Designing a nanobody against a Bacillus zinc ribbon domain-containing protein

Target, a zinc ribbon domain-containing protein from Bacillus: MKTCAYCGSELASNYCSYCEMNLKPDDILENGQRKKHTLSYEPDPADIYKSTPELLKSKTIELIFLLKYARKYRSDVYNGRVNIYRAKQAGQSNEQLEQFQQDSYKEYEKATRKVWVIENIIADRIGYIPEEINDKFLFAYLNKIEKKQGKLMMMKSRS

Starting nanobody, numbered sequentially along the chain: EVQLVESGGGLVQTGDSLRLSCAASGSLDGVFAMAWFRQAPGKQRELVARVFLLGSTSYADFAKVRFTISRDTAKQTVYLQMSSLRPEDTAVYYCAVGTSSATYWGQGTQVTVSS

The predicted pose of the binder on its target:
Amino acid sequence: MKTCAYCGSELASNYCSYCEMNLKPDDILENGQRKKHTLSYEPDPADIYKSTPELLKSKTIELIFLLKYARKYRSDVYNGRVNIYRAKQAGQSNEQLEQFQQDSYKEYEKATRKVWVIENIIADRIGYIPEEINDKFLFAYLNKIEKKQGKLMMMKSRS
Amino acid sequence: EVQLVESGGGLVQTGDSLRLSCAASGSLDGVFAMAWFRQAPGKQRELVARVFLLGSTSYADFAKVRFTISRDTAKQTVYLQMSSLRPEDTAVYYCAVGTSSATYWGQGTQVTVSS
């Protein structure tokens, strides 16, 4: 039995009369089922390249991983310059590494803006920006996603 | 560990174009840049172009006009589009990946430009 993913109403078409909207195929489920929000795979750290429109389509749990990665990337770009400075002070210059990091200020700015984009999308959804995204935080969130899916949206029979 | 596989090299004539490809695989943790270097016989390895993960680019002076570095972030692939090739561009071209403290290298692909 096809049902609306938002309100659980039985559907004769792709239009839900209670919600007053045409439903996308992903929003047409069966037997009062809810959408699953489980993470099929952990995002790749390199996926922070995604544009703002692409990030807006991402699940909140995916954005939390990407925020951790984007903050790490911003730090890595910064630390690349610190490591070059330290190596020069120690007489251990690495010309090839220095060539990799020419004009890194532009990349640091891009990384900072990427962090802000992801932070603001998360804040729009959950009302705050996570300050620390460590393994304990992620484990707790993933555990809730798997265990807190909610009951089926089923009305009791009218008899 | 990162693994790098270059392709696209070959023998061409002066004025021709070539596109080099480098596919990166394995763990990209800590990687923030991908680059092309080249080494001609008897010369030191030199930077051709570098691109950061979020798109900032840098070029050697000889490459600024004739070469374009780009990447396909979905495929973890970096490209070097070379145009108006000259005999002095003859070299082994190496793909490289950079972290804050280390550089990882591909095996290289030969580009030979004949007169």

Every structure and binding verdict here comes from computation rather than experiment.

1. The pair V31L and S56R is worth a look, because it is predicted to impair binding. In the binder's CDR2, Ser56 hydrogen-bonds to target Glu107, whereas Arg56 forms salt bridges with target Asp103 and Glu107. Leu31, in CDR1, only grazes the target. Binder Leu53 loses two backbone hydrogen bonds, which may outweigh the new charge pairing, but neither substitution can be blamed alone. The starting design remains the template, the best design so far and the basis for the next variant.

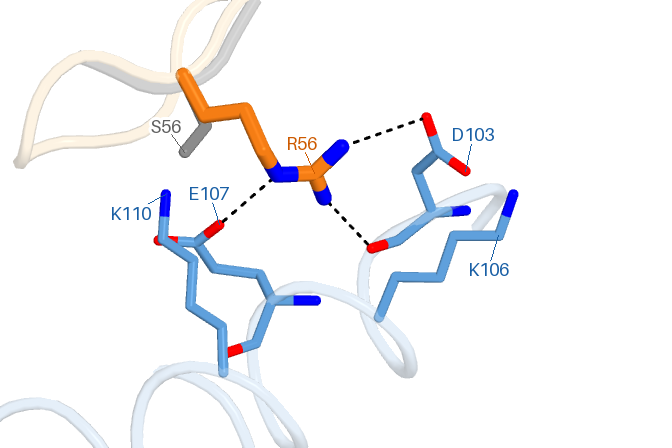
S56R near target Asp103 and Glu107, with the old binder laid onto the new pose, the old side chain gray, the new one orange and target residues blue. In every panel, a dashed line is a polar contact in that particular model; the text counts only contacts that most of the models share.

2. For L53Y, the computed verdict is neutral for binding. Both side chains at this CDR2 position rest against target Ala46, Ile48 and Tyr73. Tyrosine adds a hydrogen bond to the Ala46 backbone but gives up a backbone bond to target Glu107, apparently an even trade. The template keeps leucine.

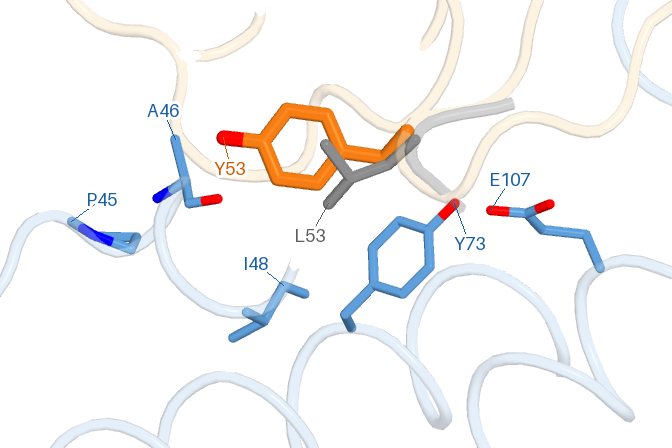
L53Y beside target Ala46, Ile48 and Tyr73.

3. If the binder is given S56T, it is expected to bind the target better. Threonine preserves serine's hydrogen bonds to target Glu107, adds one to target Lys110 and lies against target Lys106. The likely advantage is that it retains the hydroxyl while supplying a methyl group for packing. S56T enters the template.

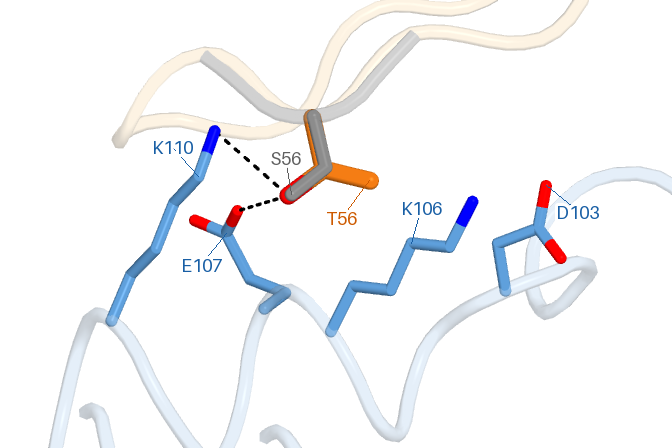
S56T among target Lys106, Glu107 and Lys110.

4. Predicted affinity with F52D is severely compromised. The binder's Phe52, in CDR2, lies against target Ser104 and Glu107. The aspartate variant cannot be placed reliably on the target, so its contacts are unknown. Removing a broad ring and putting a negative charge near a glutamate are both plausible costs. Phe52 stays.

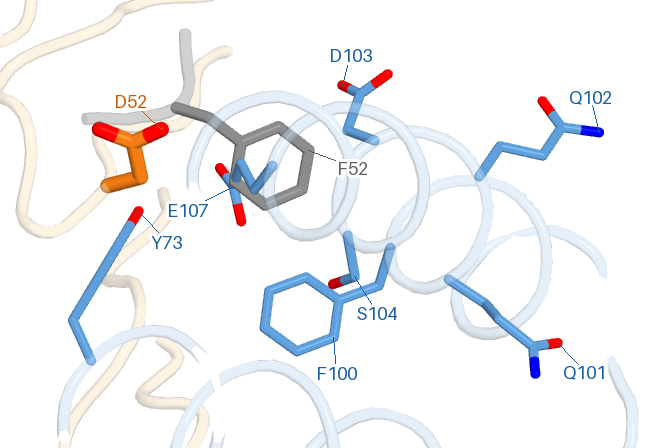
F52D with target Gln101, Ser104 and Glu107.

5. Provided T103I is present, the binder's modelled hold on the target tightens. Thr103, in CDR3, touches only target Phe100, while isoleucine also reaches target Gln96 and Leu97. A larger, nonpolar side chain seems to suit this mostly hydrophobic patch, even though binder Leu53 loses a backbone hydrogen bond. T103I joins the template.

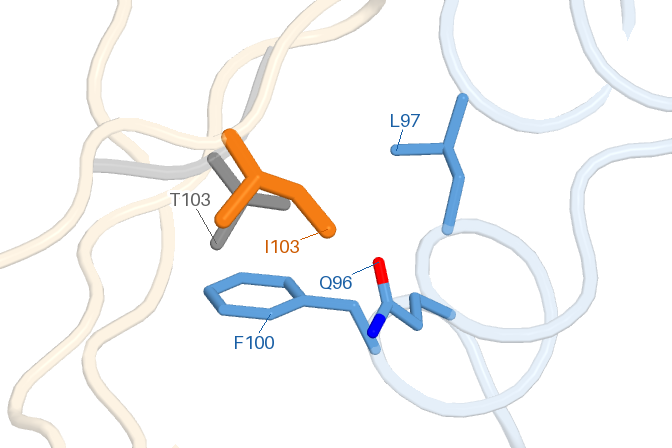
T103I beside target Gln96, Leu97 and Phe100.

6. L54E deserves attention, because it greatly impairs predicted binding. The binder's Leu54, in CDR2, nestles among target Ile48, Tyr73, Glu107, Lys110, Ala111 and Lys114. Glutamate contacts only target Tyr49 and Lys110, and the backbone hydrogen bond to Glu107 disappears. Despite its lysines, this site appears to reward nonpolar packing over an opposite charge. The template retains Leu54.

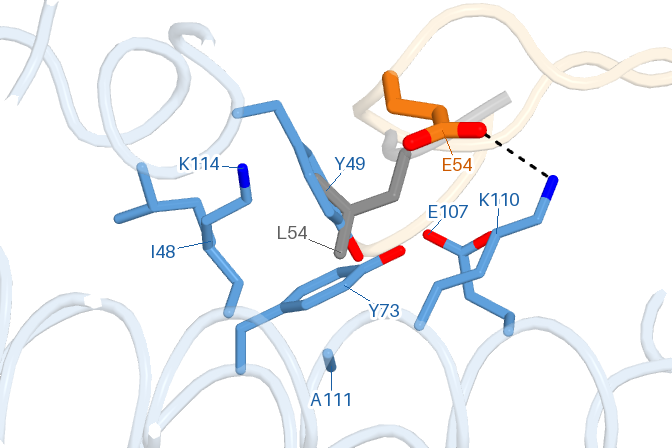
L54E among target Ile48, Tyr49, Tyr73 and Lys110.

7. The computed verdict on L53F is neutral. Phenylalanine reproduces leucine's contacts with target Ala46, Ile48 and Tyr73, including the backbone hydrogen bond to Tyr73. Together with L53Y, this suggests that the site has room for a ring but gains nothing from one. The template is unchanged.

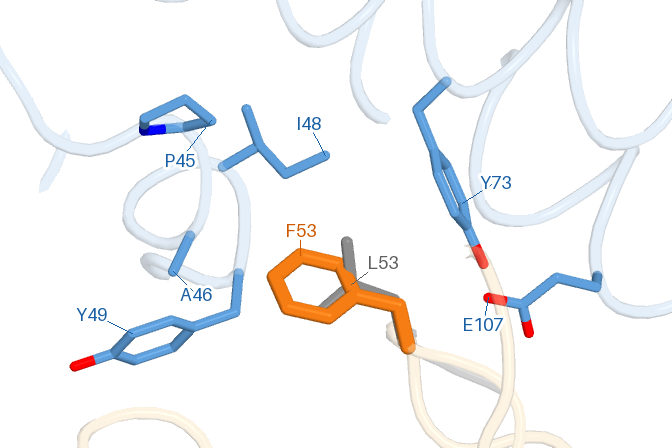
L53F beside target Ala46, Ile48 and Tyr73.

8. Given G98R, the binder is expected to bind worse. Its Gly98, in CDR3, only brushes target Phe100, whereas arginine presses against both Phe100 and target Ile84. Meanwhile binder Ala33 loses contact with Phe100, and binder Phe32 changes some of its partners. The added bulk may disturb neighboring packing, and the template keeps glycine.

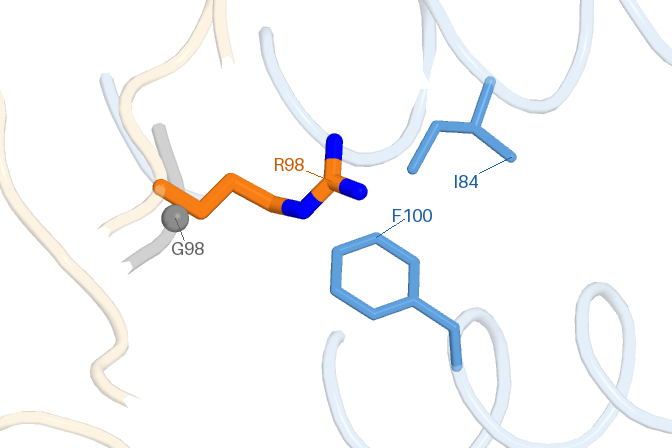
G98R with target Ile84 and Phe100.

9. Predicted affinity with D29G is essentially unaltered. Neither residue at this CDR1 position makes a lasting target contact in this comparison, which may explain the tolerance. Binder Phe32 and Leu53 lose backbone hydrogen bonds to target Tyr73 without an evident cost. Asp29 stays in the template.

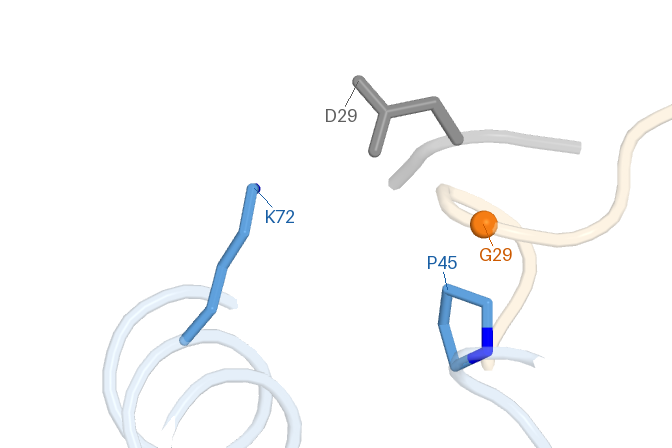
D29G near target Pro45 and Lys72.

10. With F32L and F52Y both present, the binder's modelled hold tightens. In CDR1, Leu32 keeps phenylalanine's contacts with target Tyr73, Asp76 and Val77 but lets go of Gln101. Binder Tyr52 likewise keeps target Ser104 and Glu107 and loses Gln101. Hydrogen bonds elsewhere are both gained and lost, so the contacts do not readily explain the improvement. Both substitutions enter the template.

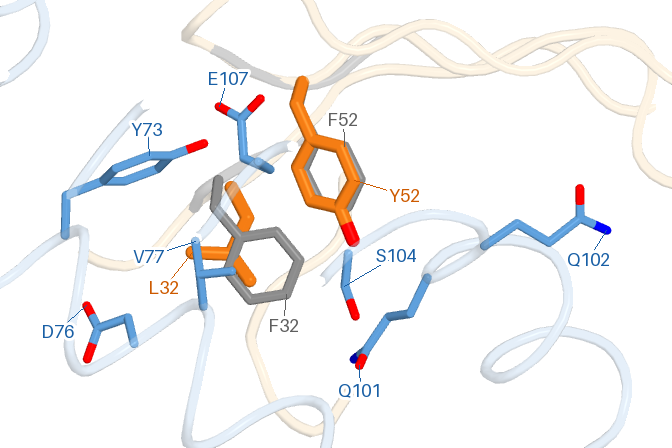
F32L and F52Y with target Tyr73, Asp76, Val77, Ser104 and Glu107.

11. The reversal Y52F is worth examining, because it leaves predicted binding about the same. Either ring lies against target Ser104 and Glu107, so the hydroxyl appears dispensable. Since this variant retains Leu32, it points to F32L as the main source of the preceding gain. The template keeps Tyr52.

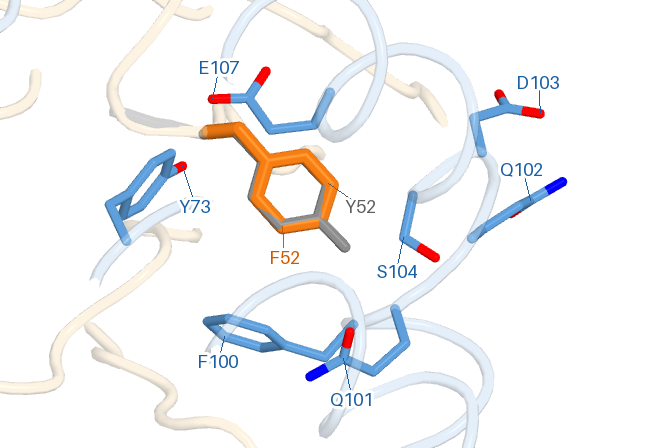
Y52F near target Gln101, Ser104 and Glu107.

12. For G98P, the computed verdict is destabilizing for binding. Proline makes fuller contact with target Phe100 than glycine does, but nearby binder Ser100 loses its contact with target Asn79 and its backbone hydrogen bond to target Asn83. Proline's restricted backbone may keep CDR3 from its preferred shape. Gly98 remains.

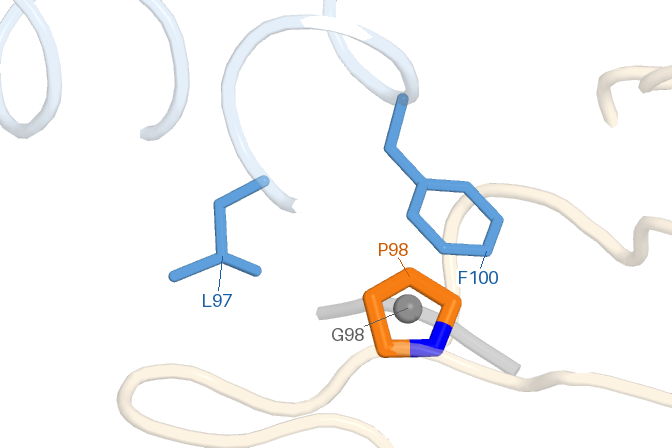
G98P beside target Leu97 and Phe100.

13. If the binder receives G55N, it is expected to bind much as before. Glycine and asparagine at this CDR2 position both merely skim target Glu107 and Lys110. Binder Leu54 and Thr56 gain hydrogen bonds to Lys110, yet these bring no clear benefit. The substitution is not carried forward.

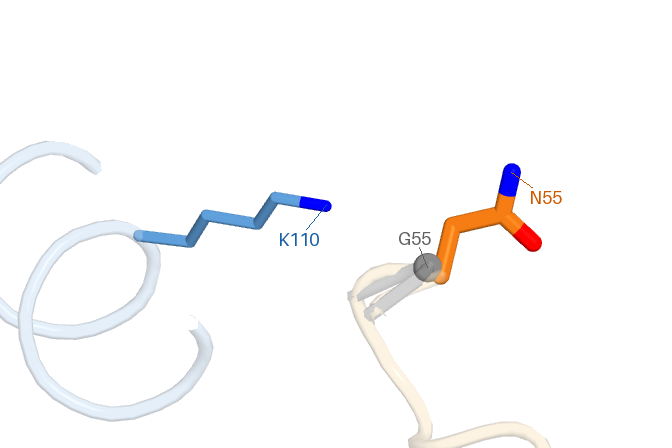
G55N near target Lys110.

14. Predicted affinity with G98F and I103T is compromised. Threonine gives up isoleucine's contacts with target Gln96, Leu97 and Phe100, and binder Phe98 finds no steady partner. The binder shifts, and its Ala33 and Ala35 also lose Phe100. Earlier variants make both substitutions suspect, but their shares cannot be separated. Neither is kept.

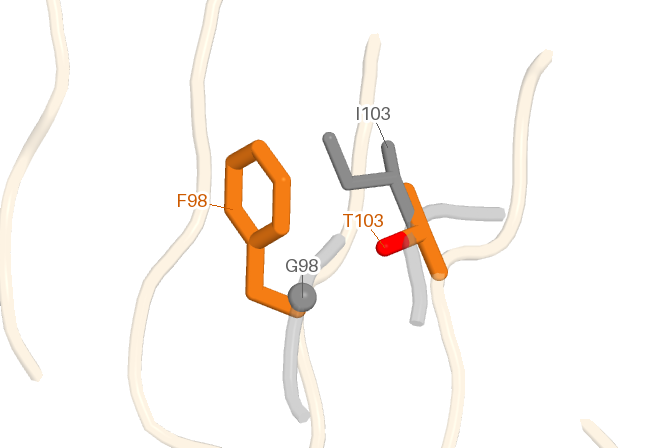
G98F and I103T, with the old binder laid onto the new pose and no target residue close enough to draw.

15. When L32Y and A33M are present, the binder's modelled hold loosens sharply. Its Tyr32 trades contact with target Asp76 for Gly80 and Gln101, hydrogen-bonding to the latter. Binder Met33 touches target Phe100 as alanine did, but binder Ala35 loses that residue and binder Arg50 loses its hydrogen bond to the Phe100 backbone. Crowding by either larger side chain could be responsible. The template stands.

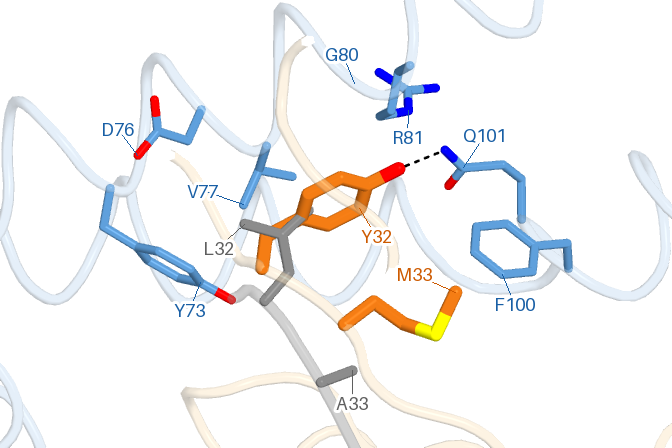
L32Y and A33M with target Tyr73, Gly80, Phe100 and Gln101.

16. The pair A35L and G98W merits a look, because it greatly impairs predicted binding. Leu35, in the binder's CDR1, still meets target Phe100. Tryptophan reaches far beyond glycine, to target Gly80, Arg81, Ile84, Phe100 and Ser104. However, the binder shifts, separating its Leu32 from target Tyr73 and its Ala33 from Phe100. The combined bulk seems to buy new contacts at the expense of the existing fit, and neither substitution is kept.

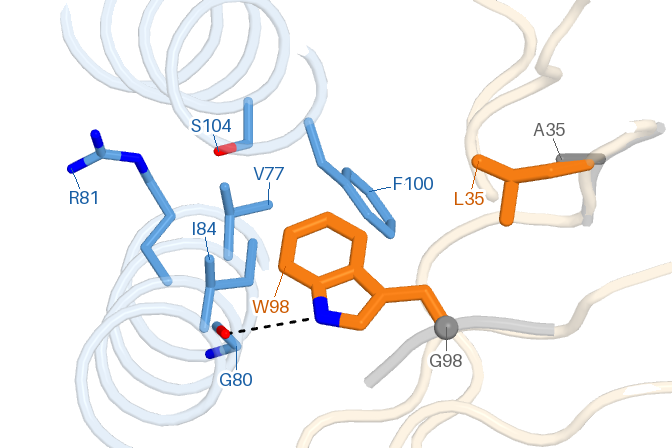
A35L and G98W near target Gly80, Ile84 and Phe100, with the old binder laid onto the new pose.

17. For S100A with I103V, the computed verdict is neutral. Binder Ala100 loses serine's contact with target Asn79 but retains the backbone hydrogen bonds to target Asn83 and Gln101, which need no hydroxyl. Binder Val103 loses target Gln96 while still covering Leu97 and Phe100. The important CDR3 interactions apparently survive, and the template is unchanged.

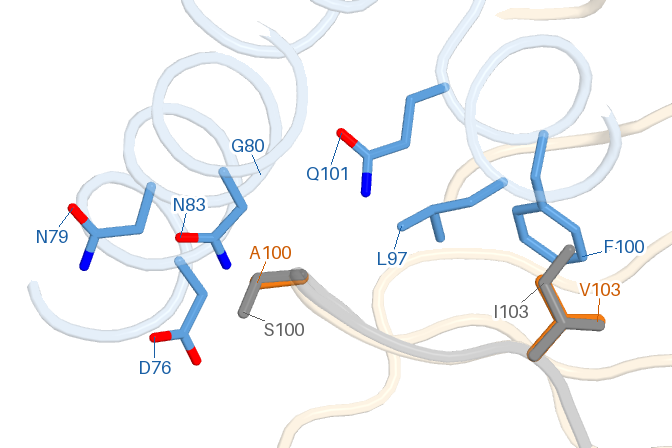
S100A and I103V with target Asn79, Asn83, Leu97 and Phe100.

The best design overall carries F32L, F52Y, S56T and T103I. It has a confidently modelled interface and is predicted to bind far better than the starting nanobody.

Final sequence: EVQLVESGGGLVQTGDSLRLSCAASGSLDGVLAMAWFRQAPGKQRELVARVYLLGTTSYADFAKVRFTISRDTAKQTVYLQMSSLRPEDTAVYYCAVGTSSAIYWGQGTQVTVSS

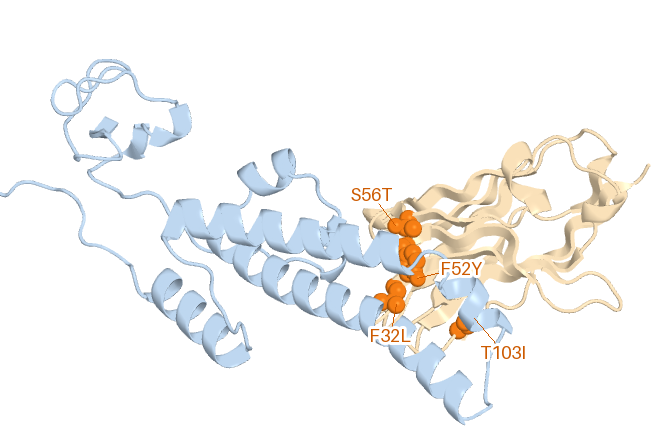
The whole final complex, with the target pale blue, the binder pale orange and the side chains changed by F32L, F52Y, S56T and T103I as orange spheres.

The predictions favor a binder that surrounds target Phe100 without crowding it. On the binder, Ala33, Ala35, Phe37, Arg50 and Ile103 line this site. Position 103 does best with a branched nonpolar side chain, isoleucine or perhaps valine. Glycine is favored at 98, where arginine and proline each weaken predicted binding. Alanine is the safer choice at 33 and 35, although larger residues there appear only alongside other substitutions.

Around target Tyr73 and Glu107, the predictions favor leucine at binder positions 32 and 54, an aromatic ring at 52, leucine or an aromatic residue at 53, and threonine at 56. They disfavor acidic side chains at 52 and 54, and added bulk that gains contacts locally while displacing the packing and backbone hydrogen bonds around it.